Q: The target is a BAG domain-containing protein from Ancylostomatidae: MAKKMEKRLLRFTETCMKHLEALDGLNINGELTTEQQALRNREKRKSLVDGINSLLNGNDKQVRRLEEYRKKLQGEIIE

The starting minibinder is: MSVEESKEDLKEALAEFKEDFKEASELFEEIIENPEDALADFKDEPKGIKILAEMYKTLSAEFFEIVEEIEEEIEEDEEED

Backbone model:
């Protein structure tokens, strides 16, 4: 894997992790928040967290597929 | 596994990655564009909306850099045909 691509993939992972921490730290309910609104707030935060986790999984899959592809390419050329 | 099978696996994974990002981006955009439907603290404190907007901007920029570079690598292999 080229160093430039590897760096971008690692940075994306770090960014996703930072955003998960930021979402966990958001104050989504106050003292005046109704039970109904609290449920909606939790659901919206969960959807964002689920979306970011899906991106982390997709990024990991891209890393594996790219490494496999480059190794196959390299093996054919070196022959 | 052949080079062609590995390339096809990479293309398939990239398509899934794009779909995942599309779904995530729609969630961010819905919240940013509809502040009244945002989390309760966001309605009373615009700081939370700014945080989400910055998160979306950062994720989007990094995502498209990755996609563009992977597509360029695949395209170079297929020869700029």
């Amino acid at each position: 894997m080229a160093k430039k691509m590897e760096k971008r993939l690692l940075r994306f992972t770090e960014t996703c992790m930072k955003h998960l921490e930021a979402l966990d730290g958001l104050n989504i309910n106050g003292e005046l928040t109704t039970e109904q609104q609290a449920l909606r707030n939790r659901e919206k935060r969960k959807s964002l967290v689920d979306g970011i986790n899906s991106l982390l999984n997709g990024n990991d899959k891209q890393v594996r597929r790219l490494e496999e592809y480059r190794k196959k390419l390299q093996g054919e050329i070196i022959e | 596994m052949s080079v062609e099978e590995s390339k096809e696996d990479l293309k398939e994974a990239l398509a899934e990655f794009k779909e995942d990002f599309k779904e995530a981006s729609e969630l961010f955009e819905e919240i940013i564009e509809n502040p009244e439907d945002a989390l309760a603290d966001f309605k009373d404190e615009p700081k939370g909306i700014k945080i989400l907007a910055e998160m979306y901007k950062t994720l989007s920029a990094e995502f498209f850099e990755i996609v563009e570079e992977i597509e360029e690598e695949i395209e170079e292999d297929e020869e700029e045909d």

A: All structures and changes in binding here are computed predictions, unconfirmed by measurement.

Q: What does p.Lys7Ala do in the binder's first helix?

A: By the model, binding is about as likely as before. Alanine still meets target Tyr69, so lysine's length and charge seem dispensable. The starting design remains the incumbent, the best so far.

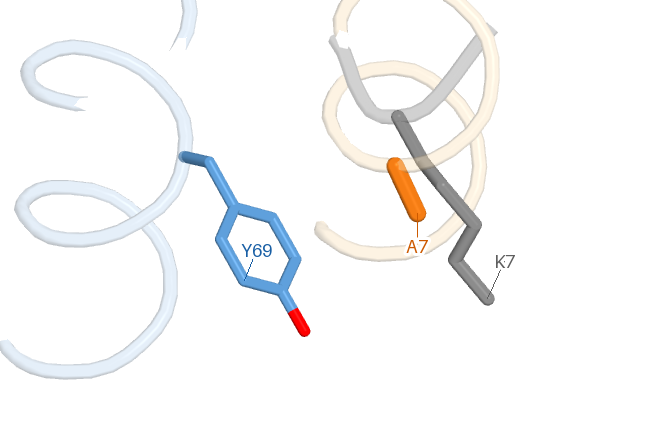
Binder p.Lys7Ala beside target Tyr69, with the old side chain gray, the new one orange and target residues blue. Dashes in these pictures mark polar contacts in a single prediction; the text goes by what most predictions agree on, which may be fewer bonds.

Q: And p.Ala13Val, further along that helix?

A: The predicted chance of binding holds steady, and the incumbent stays. Valine keeps alanine's contacts with target Lys61 and Arg65 and its backbone hydrogen bond to target Gln62. The extra bulk apparently fits without helping.

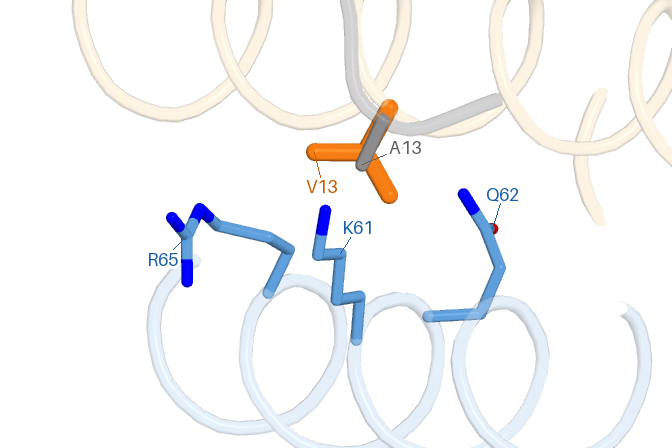
Binder p.Ala13Val with target Lys61, Gln62 and Arg65.

Q: How does p.Leu14Phe/p.Phe42Trp/p.Glu62Asp fare?

A: It is far less likely to bind, by the model, and is discarded. Leu14 originally touches target Gln62, Phe42 touches target Leu26, and Glu62 bonds to target Arg11 and Thr15. The mutant cannot be placed reliably. Crowding or lost reach could be responsible, but no mutation is isolated.

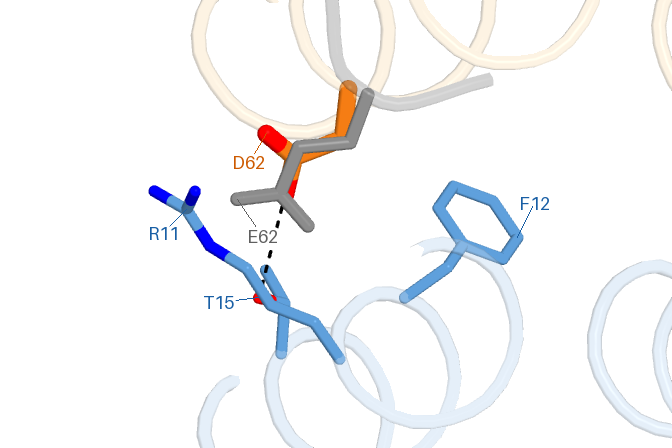
Binder p.Glu62Asp with target Arg11, Phe12 and Thr15.

Q: What about p.Ile70Thr in the third helix?

A: The model sees no real change, so isoleucine stays. It rests against target Met5, whereas the smaller, polar threonine only grazes target Met5 and Gln62. That hydrophobic contact seems to contribute little.

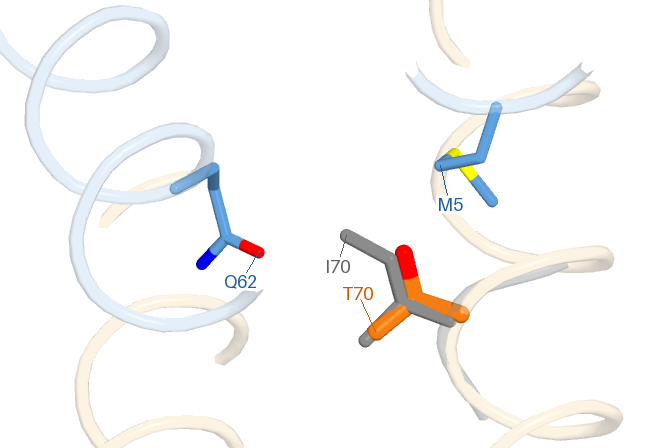
Binder p.Ile70Thr with target Met5 and Gln62.

Q: And p.Ile66Glu/p.Glu73Gln?

A: Binding becomes much less likely in the model, and both are dropped. Ile66 lies against target Arg8, Leu9 and Phe12, while Glu73 forms a salt bridge with target Arg70. No dependable complex emerges. Burying a charge or losing that bridge might each explain it.

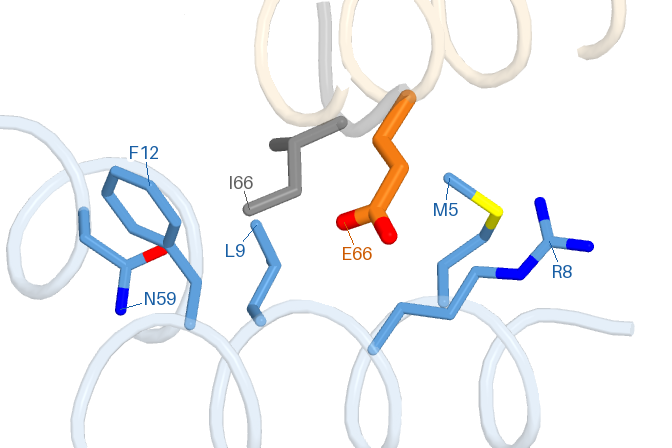
Binder p.Ile66Glu with target Met5, Arg8, Leu9, Phe12 and Asn59.

Q: What comes of p.Asp9Ser in the first helix?

A: Its predicted prospects match the incumbent's, and it is not kept. Aspartate hardly reaches target Arg65, while serine hydrogen-bonds to it. Such a bond may gain little over bonding to water.

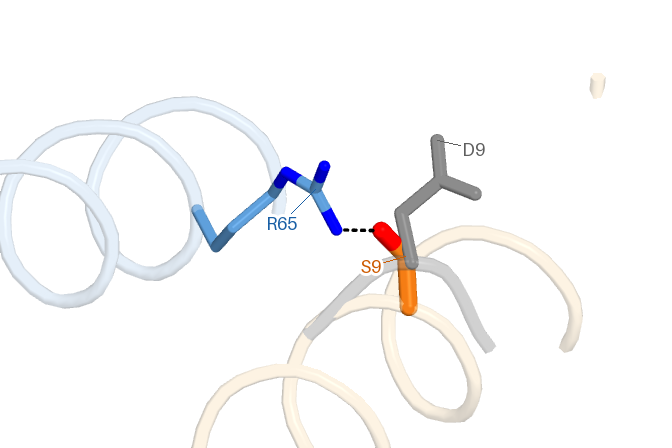
Binder p.Asp9Ser with target Arg65.

Q: What does p.Leu59Lys do in the third helix?

A: The model rates it far less likely to bind, so leucine stays. Leu59 nestles against target Phe12 and His19, and with lysine the binder's position becomes uncertain. This patch probably needs a nonpolar partner, since shielding a charge from water is costly.

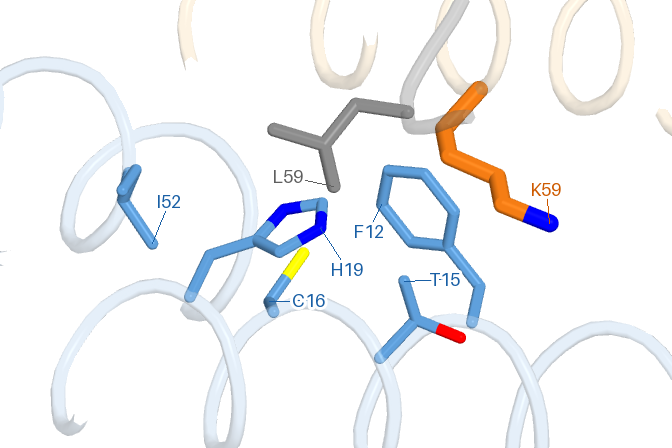
Binder p.Leu59Lys with target Phe12, Thr15, Cys16, His19 and Ile52.

Q: And p.Leu10Tyr/p.Glu16Gln/p.Glu69Asp?

A: The predicted likelihood of binding falls sharply, and the set is rejected. In the incumbent, Leu10 fits against target Arg65, Leu66 and Tyr69, Glu16 pairs with target Lys61, and Glu69 with target Lys4 and Arg8. The mutant has no trustworthy placement. Tyrosine may be too large, or the lost charge may matter, but this trial cannot separate the causes.

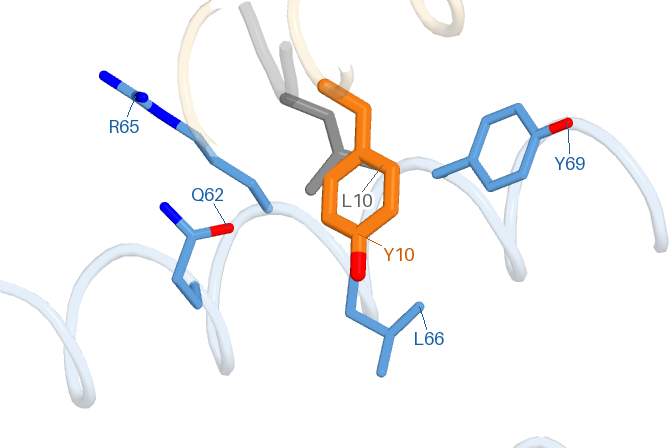
Binder p.Leu10Tyr with target Gln62, Arg65, Leu66 and Tyr69.

Q: What about p.Asp41Pro in the second helix?

A: This design is more likely to bind, by the model, and becomes the incumbent. Aspartate's hydrogen bond to target Asn27 gives way to proline's contacts with target Ile28 and Asn41. The rigid, nonpolar ring may suit this loop-side surface or steady the start of the binder's helix.

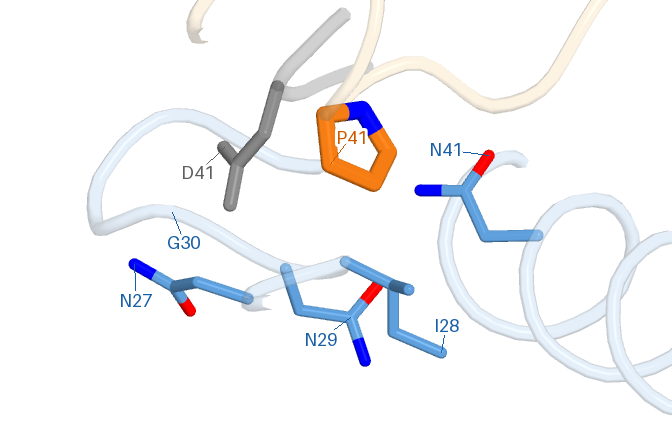
Binder p.Asp41Pro with target Asn27, Ile28, Asn29, Gly30 and Asn41.

Q: With Pro41 in place, how does p.Ala38Glu/p.Glu69Asp/p.Asp77His do?

A: The modelled chance of binding rises, and all three are carried forward. Loop residue 38 only skims target Gln37 either way. Asp69 keeps the salt bridge to target Arg8 but loses the one to target Lys4. His77 leans on target Leu73 and gives up aspartate's hydrogen bond to target Tyr69. These contacts do not clearly explain the gain, and no mutation can take sole credit.

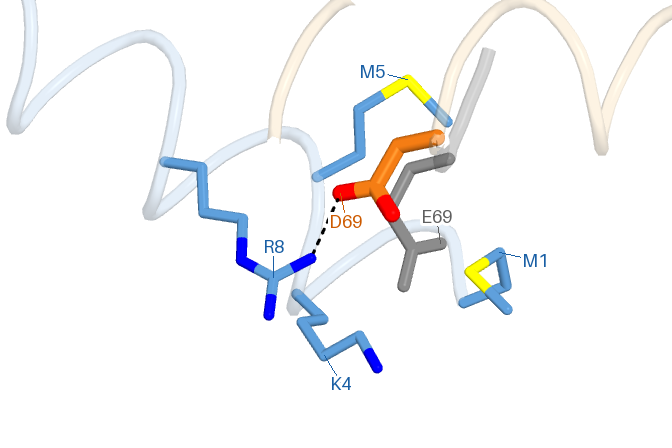
Binder p.Glu69Asp with target Met1, Lys4, Met5 and Arg8.

Q: And p.Met55Ile in the third helix?

A: Binding is predicted to be about equally likely, so methionine stays. Isoleucine keeps the contacts with target His19 and Leu23, losing the one with target Ala22 and a backbone hydrogen bond to target His19. Either hydrophobic shape seems to serve.

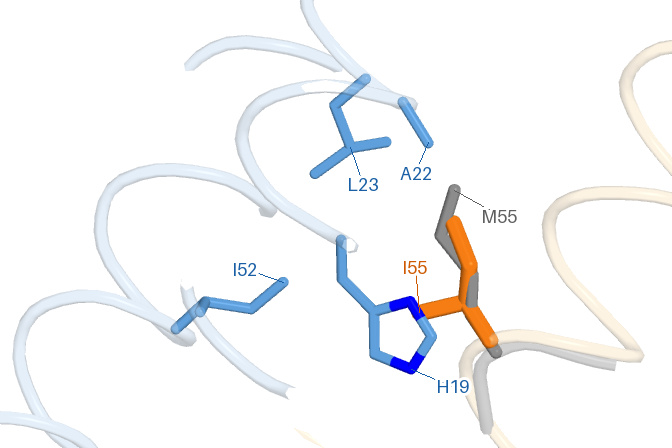
Binder p.Met55Ile with target His19, Ala22, Leu23 and Ile52.

Q: What happens with p.Leu52Gln nearby?

A: By the model, it is much less likely to bind, and it is set aside. Leucine touches target Leu48, whereas glutamine lies against target Leu23, and binder Phe17 loses contact with target Leu55. A polar amide probably sits poorly among these leucines.

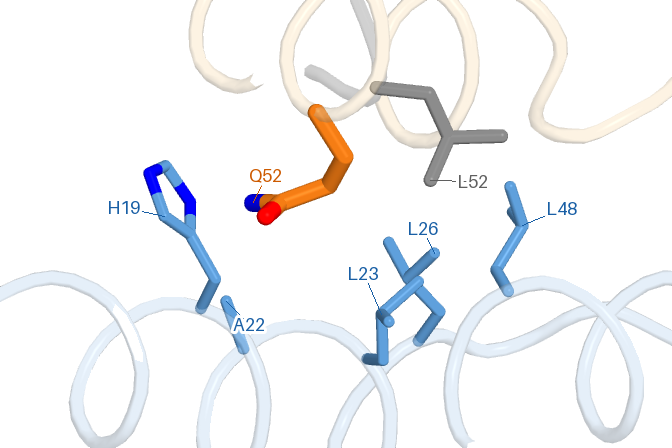
Binder p.Leu52Gln with target His19, Ala22, Leu23, Leu26 and Leu48.

Q: What does p.Lys7Ala do on the current incumbent?

A: Again the predicted likelihood scarcely moves, and lysine is retained. Both side chains touch target Tyr69, which suggests that a short one suffices.

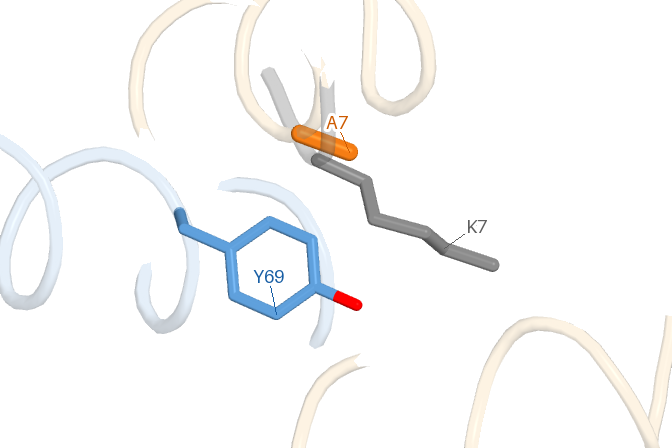
Binder p.Lys7Ala with target Tyr69.

Q: And p.Phe28Asp in the first helix?

A: Binding is far less likely in the model, so phenylalanine stays. Its ring presses against target Leu48, which aspartate only brushes, and the salt bridge from binder Glu30 to target Lys44 disappears. A short, charged group presumably cannot cover this greasy surface.

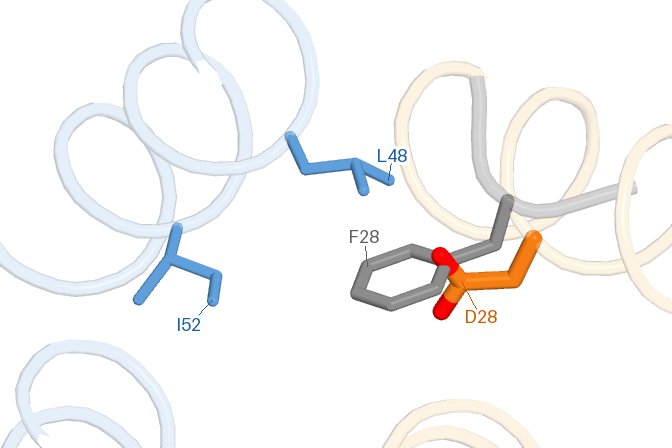
Binder p.Phe28Asp with target Leu48 and Ile52.

Q: How about p.Phe17Leu in the same helix?

A: The model makes binding much less likely, and the incumbent stands. Phe17 reaches across target Phe12, Leu55, Gly58, Asn59 and Gln62, but the leucine variant finds no convincing arrangement. Glycine has no side chain, so the target likely offers a hollow that the broad ring fills better.

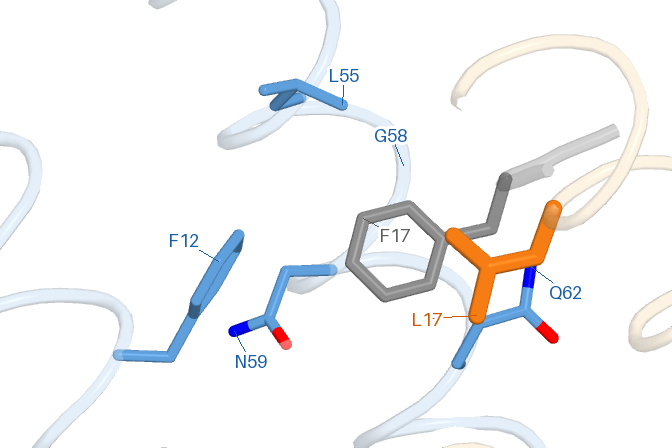
Binder p.Phe17Leu with target Phe12, Leu55, Gly58, Asn59 and Gln62.

Q: And p.Lys7Ala/p.Asp9Glu/p.Pro41Gly?

A: The model finds it about as likely to bind, and none is adopted. Ala7 still touches target Tyr69. Glu9 gains a salt bridge to target Arg65 but approaches the like-charged target Glu68. Pro41 contacts target Lys44 in the incumbent, while glycine only grazes the target around Ile28 and Asn41. Effects may cancel, or proline's earlier benefit may partly reflect removing aspartate.

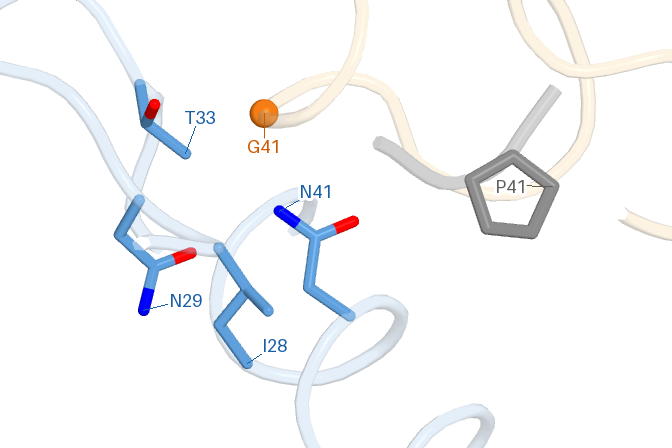
Binder p.Pro41Gly, with the old binder laid onto the new pose, beside target Ile28, Asn29, Thr33 and Asn41.

Q: What does p.Phe17Val give?

A: It is far less likely to bind, by the model, and is not retained. Of the ring's partners, valine reaches only target Gly58, and binder Ala13 loses its backbone hydrogen bond to target Gln62. As with leucine, hydrophobicity without the ring's size and shape appears insufficient.

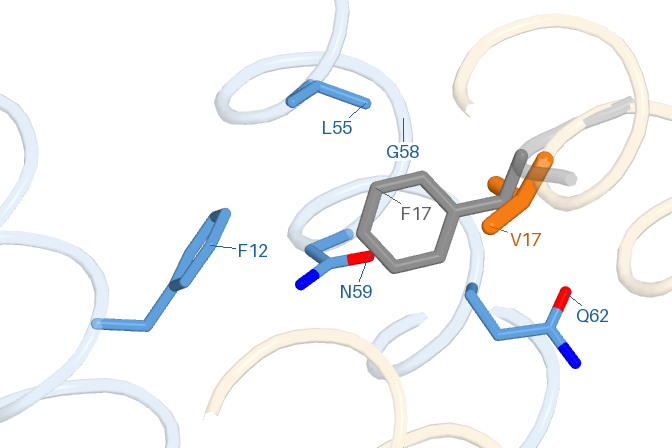
Binder p.Phe17Val with target Phe12, Leu55, Gly58, Asn59 and Gln62.

Q: And p.Met1Ser/p.Glu62Gln?

A: The model rates this pair more likely to bind, making it the incumbent. Ser1 lacks steady target contact, but binder Ser2 takes over hydrogen bonding to target Lys72 from Met1. Gln62 matches glutamate's contacts with target Arg11, Phe12 and Thr15, including the hydrogen bond to Thr15. Glu62 already lacks its original salt bridge, so the charge may be unnecessary. Which mutation helps is unresolved.

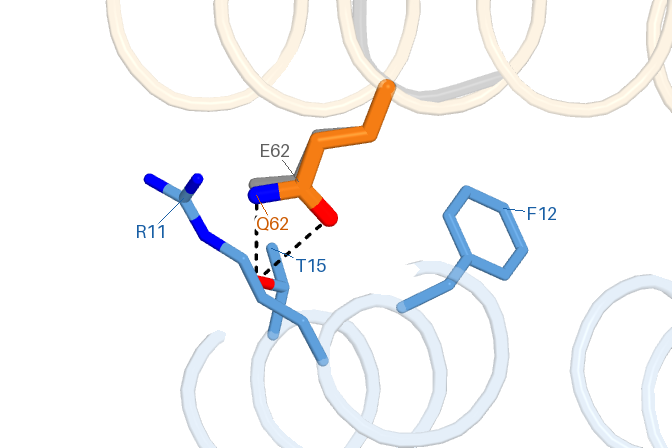
Binder p.Glu62Gln with target Arg11, Phe12 and Thr15.

Q: Which design is best overall?

A: The one carrying p.Met1Ser/p.Ala38Glu/p.Asp41Pro/p.Glu62Gln/p.Glu69Asp/p.Asp77His. By the model, it is far more likely to bind than the start, and its interface is confidently predicted.

Its sequence is: SSVEESKEDLKEALAEFKEDFKEASELFEEIIENPEDELAPFKDEPKGIKILAEMYKTLSAQFFEIVEDIEEEIEEHEEED

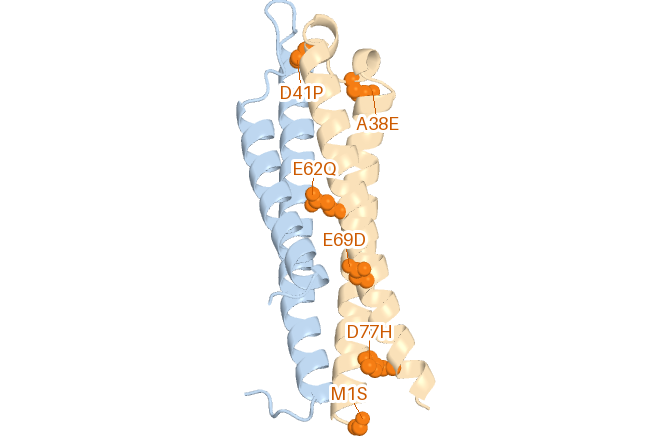
The whole final complex, target pale blue and binder pale orange, with side chains that differ from the start as orange spheres.

Q: What does this target want from a binder?

A: The predictions favor a hydrophobic face built mainly from the first and third helices. The clearest needs are binder Phe17's ring over target Gly58 and Leu55, Phe28 and Leu52 against target Leu48, and Leu59 against target Phe12 and His19. Binder position 55 accepts methionine or isoleucine. Binder Leu10, Leu14, Phe42 and Ile66 look worth preserving, though they change only in combinations.

Around that face, the favored design sets acidic side chains against target Arg8, Lys44, Lys61 and Arg70. It has proline at binder position 41 and, at binder position 62, a side chain long enough to hydrogen-bond with target Thr15. Binder positions 7, 9, 13 and 70 tolerate the substitutions tried. The predictions argue against shrinking binder Phe17 or putting charged or polar groups at binder positions 28, 52 and 59.